Changing a nanobody's side chains against rhamnulose-1-phosphate aldolase

The starting design is a 112-residue nanobody that sits against helices and loops of rhamnulose-1-phosphate aldolase from a Bacteroidales bacterium, using both its CDR loops and its framework. All structures and outcomes here are computed predictions, untested by experiment.

The target, possibly one domain of the enzyme: MLFTDTINLCAEVAGMLWQRGWAERNGGNLVVNITSDVDDNIRRLPPLVAPVAIGTTLEAIAGQYFYCKATGCRMRDLARKPMDNGVIIRIAPSGEAYEIIACKPLQPTSELPSHLAIHNYLAANRQEMKASLHTHPTELVALSHVEELCNTERMNETLWSMIPETRLFCPKGLGFLPYAEPGSQELADGTLEQLHEHDAVMWEKHGMIAVGTDMMDAFDTIDILNKAAQIRCAIPC

The starting nanobody: EVQLVESGGGLVQAGGSLRLSCVASGIDYWIGFLAWYRQPPGNERDWVATIDDDDTYYADSVKGRFTVSRDNAKNTLYLQMNSLEPEDTATYYCWDLEYAIWGQGTLVTVSS

Predicted structure:
Amino acid sequence: MLFTDTINLCAEVAGMLWQRGWAERNGGNLVVNITSDVDDNIRRLPPLVAPVAIGTTLEAIAGQYFYCKATGCRMRDLARKPMDNGVIIRIAPSGEAYEIIACKPLQPTSELPSHLAIHNYLAANRQEMKASLHTHPTELVALSHVEELCNTERMNETLWSMIPETRLFCPKGLGFLPYAEPGSQELADGTLEQLHEHDAVMWEKHGMIAVGTDMMDAFDTIDILNKAAQIRCAIPC
Amino acid sequence: EVQLVESGGGLVQAGGSLRLSCVASGIDYWIGFLAWYRQPPGNERDWVATIDDDDTYYADSVKGRFTVSRDNAKNTLYLQMNSLEPEDTATYYCWDLEYAIWGQGTLVTVSS
Repeated sequence: MLFTDTINLCAEVAGMLWQRGWAERNGGNLVVNITSDVDDNIRRLPPLVAPVAIGTTLEAIAGQYFYCKATGCRMRDLARKPMDNGVIIRIAPSGEAYEIIACKPLQPTSELPSHLAIHNYLAANRQEMKASLHTHPTELVALSHVEELCNTERMNETLWSMIPETRLFCPKGLGFLPYAEPGSQELADGTLEQLHEHDAVMWEKHGMIAVGTDMMDAFDTIDILNKAAQIRCAIPC
Repeated sequence: EVQLVESGGGLVQAGGSLRLSCVASGIDYWIGFLAWYRQPPGNERDWVATIDDDDTYYADSVKGRFTVSRDNAKNTLYLQMNSLEPEDTATYYCWDLEYAIWGQGTLVTVSS
């Protein structure tokens, strides 16, 4: 019951991402820690397929449960049928592998290792943060093409100056990372470093990722930051 | 209270067939992700088959031999097991993801 409420919140957010045009084709992905939402019946589920090695040891999330968007799935489809377009995984007690335990034998997003590294950091340092959301907000991505704004200080000065709500709701601001190849260790490491000071990280010319206490909180962070970017983009140069 | 009750297990010779049923009580319409699992003697529980609307999914070990289906009018999930092998000997469990509940199980024994 409780885990389905959390998954349905992900579906609601996925629908809003699609409606905003931030999730073209199978773009974007989301992962949420559901460990507090699963009961003994879920915990007893055997894996649907053989465990998948993570390639590193993620000690802080060992034995924890996540809902993940499935690879190749569209956010608009997740919005309608979240159980068809996502998977529930459990991290092995060793922290070295994950098991797909529900709903059907789909593979999680190909960017899952980056999300799990983030959730490992969150579990160790910011336990209230359960959600990670990657999407392509148009105006924020547009501003990341402007060289003068391509650093944390200048981007935030710009975004915070657009309307007072931006600083009110995002006082930590947006961390900025120079371009790195999607799915790379460089992007993952830079993102983790920025999360020490920020709840959202801009990926130059690509998109962004935000963390939150739930998926709606992560979405709200992206939404308010992109509102500021929309205003900036609407101002004549 | 939603409850799942399996039936139809028994002793069957290798090569034979058996049909398992799982009846849900305490709900008006039984929909969503429904599945069969099995636990061989002395082993862990394994996934067998899943049905979601019209889509079905099978473990490699049973593909082509087992068919999962449901009758929404009777709140009943079925597993048709054909070409049974001794390795299919197990207690078979019904699972409902939406309610996160297991049935009590029904024993299938396949003799050589």

Numbering runs sequentially along each chain rather than by an antibody scheme. The binder's CDR1 and CDR2 face the target's Lys81, Met83, Asp84 and the loop from Cys103 to Pro105. CDR3 and nearby framework residues cover the target's Phe3, Asn41, Ile42, Leu45 and Pro46. Each variant changes the binder and is compared with the reference, the best design so far.

F33A is evaluated for its effect on binding, and the predicted call is strongly unfavorable. In CDR1, Phe33 rests against the target's Met83, Asp84, Cys103 and Lys104. With alanine, no reliable binding pose emerges, probably because a methyl group cannot span the surface that the ring covers.

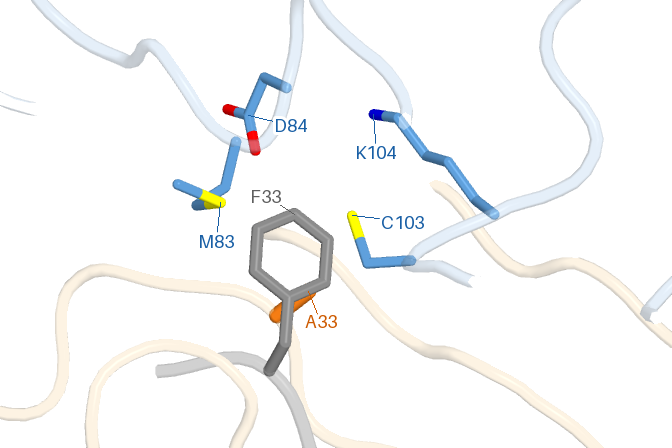
F33A beside target Met83, Asp84, Cys103 and Lys104, with the old side chain gray, the new one orange and target residues blue. The close-ups each come from a single predicted structure, whose polar contacts are dashed; the description keeps to bonds found in a majority of the models.

The variant with Y57W and A100L is one to drop, with far weaker predicted binding. Tyr57 in CDR2 hydrogen-bonds to the target's Lys104 and lies against it and Pro105. Ala100 in CDR3 touches the target's Ile42 and bonds to Asn41 through its backbone. Both replacements add bulk and the placement becomes uncertain, but neither can be blamed individually.

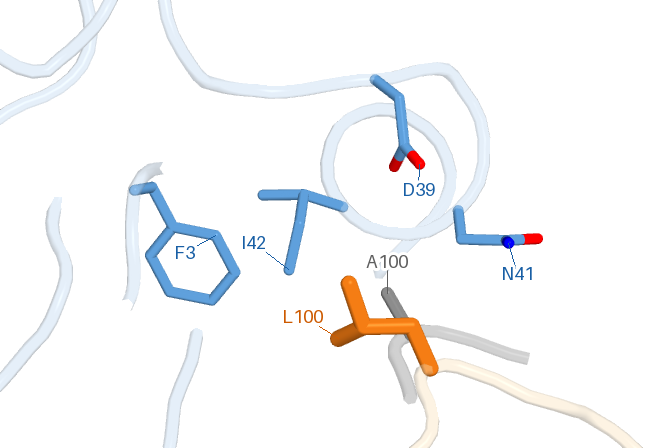
A100L with target Phe3, Asp39, Asn41 and Ile42.

Taken alone, A100M is expected to bind less tightly than the reference. Methionine keeps alanine's contacts with the target's Asn41 and Ile42 and also reaches Phe3. The contacts do not explain the decline, a reminder that touching more of the target need not help.

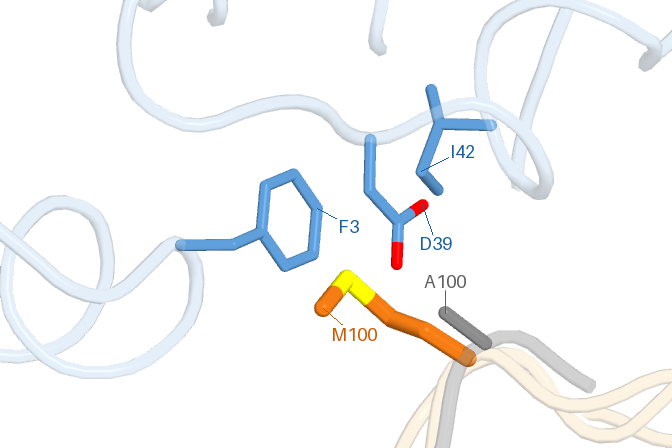
A100M with target Phe3, Asp39 and Ile42.

For Y57F, the predicted effect on binding is unfavorable. The ring still lies against the target's Lys104 and Pro105, but the hydrogen bond to Lys104 disappears. Only a hydroxyl has been removed, so that group appears useful in this pose.

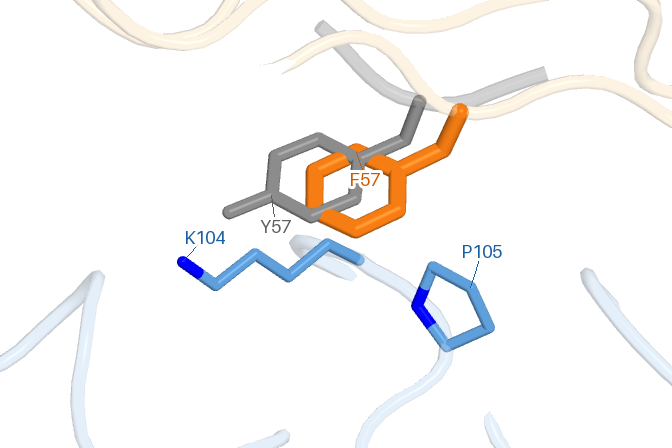
Y57F with target Lys104 and Pro105.

The variant with Y57D and L97T is a drop, modelled to bind worse. Asp57 only grazes the target's Lys104 and Pro105. In CDR3, Leu97 touches the target's Phe3, Met83 and Cys103, whereas threonine retains just Cys103. The binder's Asp55 also comes near the target's like-charged Asp84. Lost nonpolar contact and repulsion could both contribute.

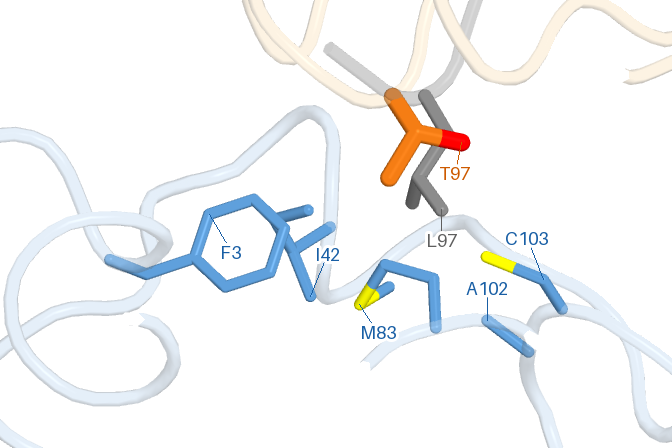
L97T with target Phe3, Ile42, Met83, Ala102 and Cys103.

F33W by itself is expected to bind far less tightly than the reference. Tryptophan is aromatic too, yet it yields no dependable pose. Since alanine also fares badly, the site formed by the target's Met83, Asp84, Cys103 and Lys104 seems to suit phenylalanine's particular size and shape.

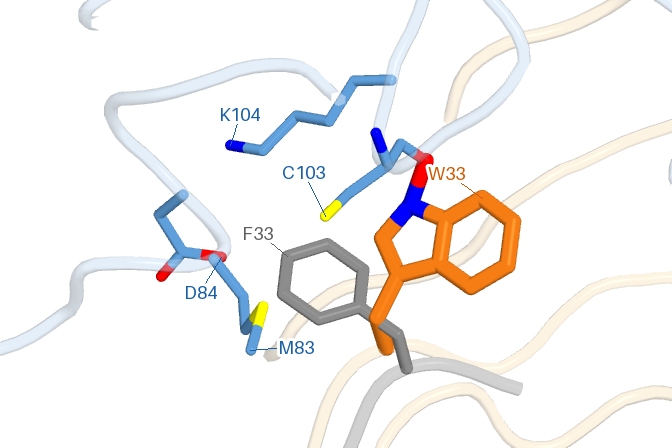
F33W with target Met83, Asp84, Cys103 and Lys104.

Y57D is now evaluated singly, and the computed call is strongly unfavorable. Aspartate could in principle pair with the target's Lys104, but it lacks the ring that covers Lys104 and Pro105, and the binder finds no clear placement. The decline is smaller when L97T accompanies it, so effects apparently do not simply add.

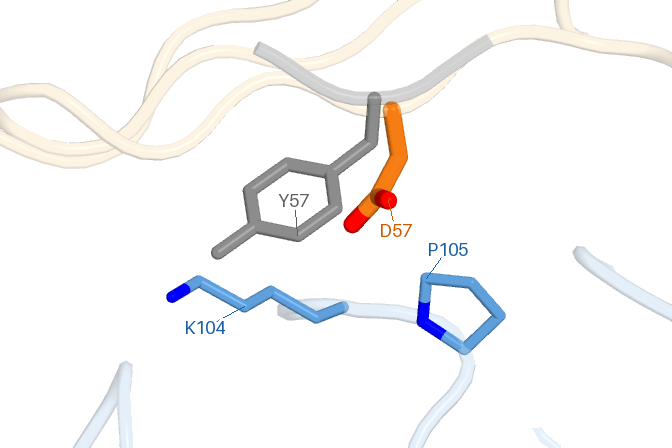
Y57D with target Lys104 and Pro105.

The T50N variant is set aside, with weaker predicted binding. Thr50 in CDR2 only brushes the target's Cys103, while asparagine hydrogen-bonds to Asp84 and the pose shifts. Framework Tyr37 leaves the target's Leu45 and Pro46 for Leu48 and a bond to the Cys103 backbone, and framework Trp47 trades Leu48 for Lys104. The new bonds seem not to repay this rearrangement.

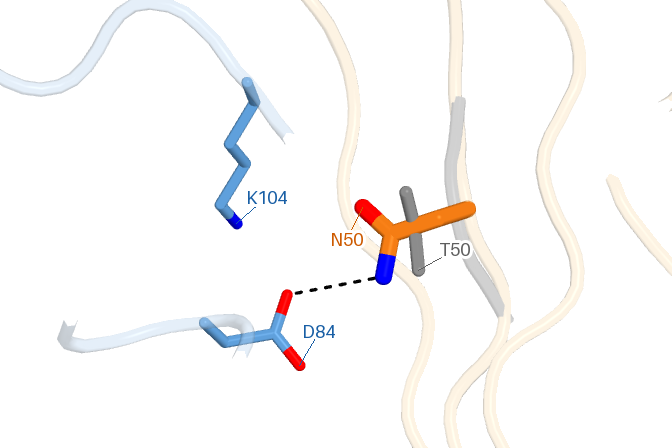
T50N with target Asp84 and Lys104, the old binder laid onto the new pose.

Together, Y57F and I101L are expected to bind far less tightly than the reference. Position 57 again loses its hydroxyl, and CDR3's Ile101, which scarcely meets the target's Asn41, changes its branching. No trustworthy pose results. Y57F alone costs less, suggesting that I101L adds harm, though its slight contact does not reveal why.

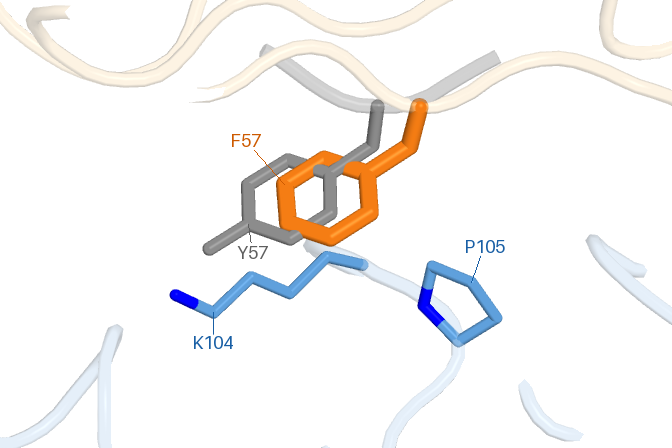
Y57F with target Lys104 and Pro105.

For D53I with A100G, the predicted call is strongly unfavorable. Isoleucine cannot keep the salt bridge from CDR2's Asp53 to the target's Lys81. Glycine removes the methyl group beside the target's Ile42 and may loosen CDR3. Either change could account for the unresolved pose.

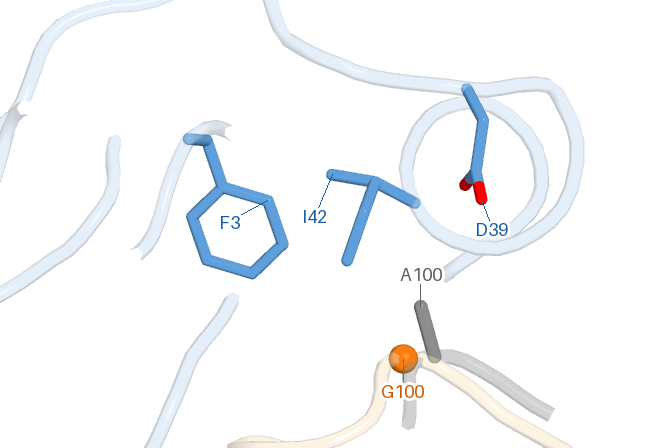
A100G with target Phe3, Asp39 and Ile42.

The W95I variant is a keeper, predicted to bind better, and becomes the reference. Trp95 in CDR3 presses against the target's Asn41, Ile42 and Leu45, whereas isoleucine only skims Leu45. Meanwhile, the binder's Glu98 gains a backbone-to-backbone hydrogen bond with the target's Leu2. Removing the large ring may let CDR3 settle more comfortably.

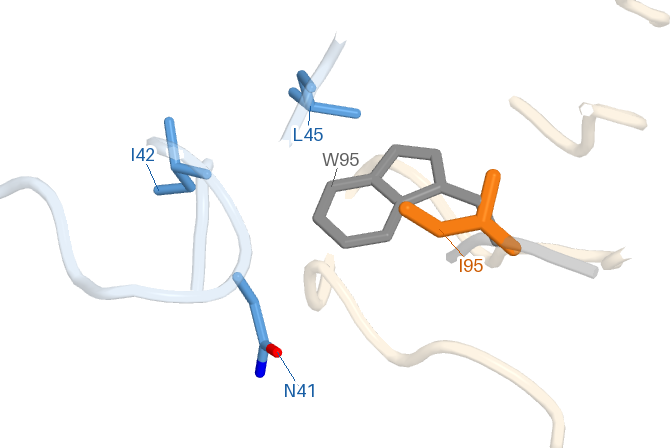
W95I with target Asn41, Ile42 and Leu45.

Combined, T50I and E98I are expected to bind far less tightly than this new reference. Ile50 meets the target's Leu48 instead of brushing Cys103, and Ile98 meets Met83 but loses the backbone bond to Leu2. The binder's Trp47 gains a bond to the target's Leu48 backbone and Ala100 leans on Asn41, while framework Trp102 loses its bond to the Asn41 backbone. The added nonpolar contacts apparently fail to compensate.

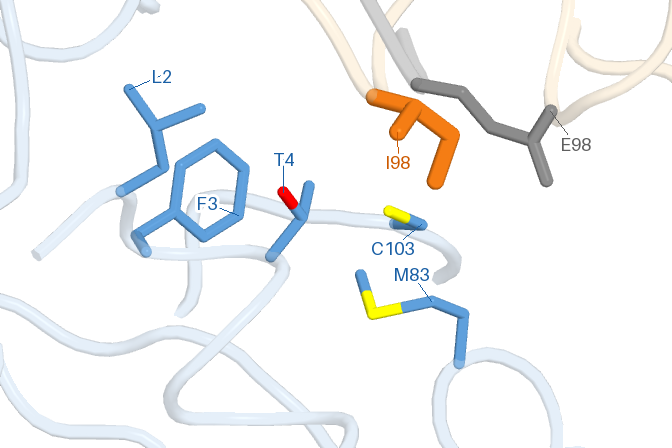
E98I with target Leu2, Phe3, Thr4, Met83 and Cys103.

F33E with D52K receives a strongly unfavorable binding prediction. CDR2's Asp52 lies near the target's Asp84 but, in this reference, also forms a salt bridge with Lys104. Lysine would relieve one repulsion and create another, while Glu33 replaces the ring with a negative charge near that same Asp84. No convincing pose forms, and either change might be responsible.

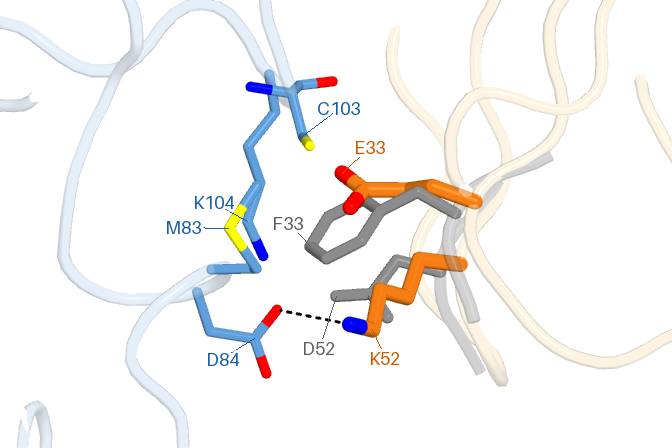
F33E and D52K with target Met83, Asp84, Cys103 and Lys104.

The variant with F33Q and A100V is another drop, modelled to bind far worse. Polar glutamine replaces the ring by the target's Met83 and Cys103, valine adds bulk by Ile42, and the placement is again uncertain. Earlier results cast suspicion on losing Phe33, but valine's share is unknown.

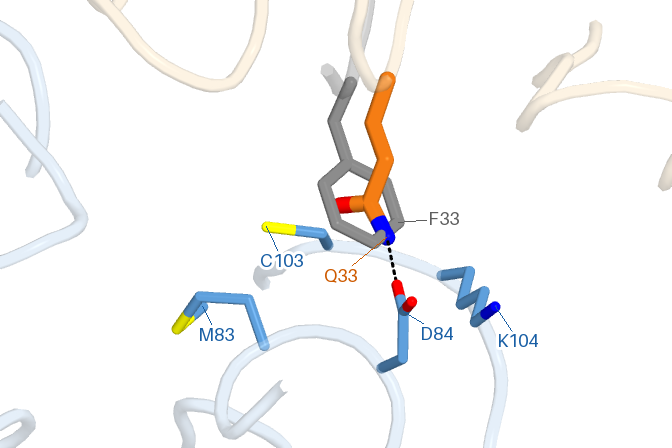
F33Q with target Met83, Asp84, Cys103 and Lys104.

Taken together, G32E and A100I are expected to bind more tightly than the reference, and both are carried forward. CDR1's Gly32 has no lasting target contact, and glutamate lands near the target's like-charged Asp84. Ile100 lies against the target's Leu2, Asn41 and Leu45, replacing alanine's Ile42 contact and backbone bond. The binder's Phe33 gains the target's Phe3, while Trp102 loses Asn41 and Leu45. Isoleucine may fill space freed by W95I, though neither change is tested alone.

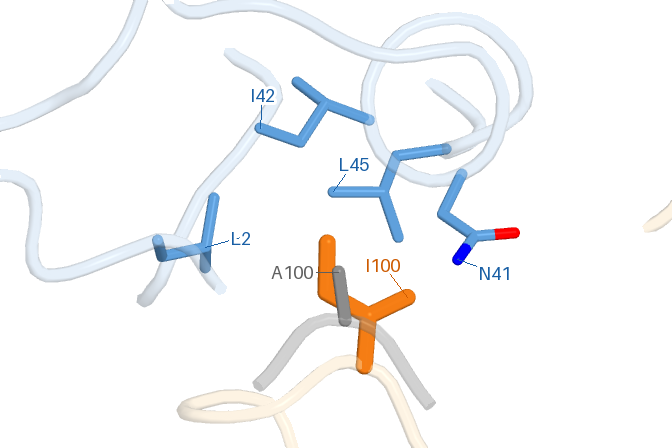
A100I with target Leu2, Asn41, Ile42 and Leu45.

W30F with L97A receives a favorable binding prediction and becomes the reference. Position 30 in CDR1 has no persistent target contact either way. Leu97 by now touches only the target's Cys103, as alanine does too. The binder's Glu32 leaves the target's Asp84 and takes over from Asp53 in a salt bridge with Lys81. Binder Tyr37 gains the target's Leu45, Phe33 loses Phe3, and framework Arg45 nears the target's like-charged Arg44. The benefit may come from this resettling, and cannot be assigned to either change.

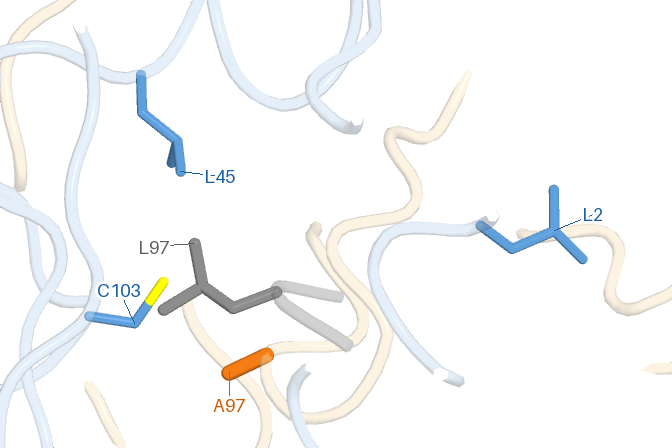
L97A with target Leu2, Leu45 and Cys103.

The variant with Y29Q and I31E is dropped, with far weaker predicted binding. Neither CDR1 position holds a stable target contact before or after. Elsewhere, the binder's Glu32 again nears the target's Asp84, Tyr99 loses the target's Thr4, and Trp102 gains a backbone bond to Asn41. The effect is presumably indirect, perhaps through the shape of CDR1.

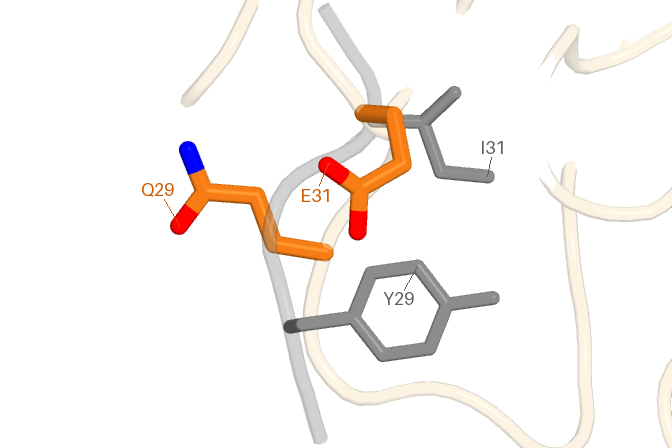
Y29Q and I31E, the old binder laid onto the new pose, with no target residue close enough to draw.

The best design overall carries W30F, G32E, W95I, L97A and A100I. It has a confidently modelled interface and is predicted to bind far better than the start.

Its sequence: EVQLVESGGGLVQAGGSLRLSCVASGIDYFIEFLAWYRQPPGNERDWVATIDDDDTYYADSVKGRFTVSRDNAKNTLYLQMNSLEPEDTATYYCIDAEYIIWGQGTLVTVSS

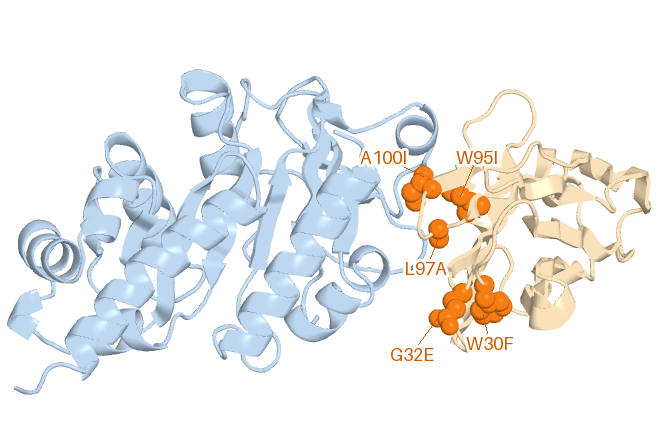
The final complex, with the target pale blue, the binder pale orange and side chains that differ from the start as orange spheres.

Against this target, the predictions favor phenylalanine at binder position 33, covering the target's Met83, Asp84, Cys103 and Lys104. They favor tyrosine at 57 against Lys104 and Pro105, although its hydrogen bond is absent from the final model. In that model, binder Thr50 bonds to the Cys103 backbone, and the acidic Glu32 and Asp52 pair with the target's Lys81 and Lys104.

In CDR3, the predictions favor isoleucine over tryptophan at 95. Alanine suffices at 97, and isoleucine at 100 ends up against the target's Phe3, Asn41, Ile42, Leu45 and Met83, though both arrive with partner changes. Aromatic binder residues complete the interface, with Tyr37 on the target's Leu45 and Pro46, Trp47 on Pro105, Tyr99 on Thr4, and Trp102 on Asn41, Arg44 and Leu45.

The predictions argue against resizing Phe33, removing Tyr57's ring, or replacing Thr50 for a new contact that disturbs the framework's fit. They also suggest caution in making CDR1's Tyr29 and Ile31 more polar, even though neither holds on to the target.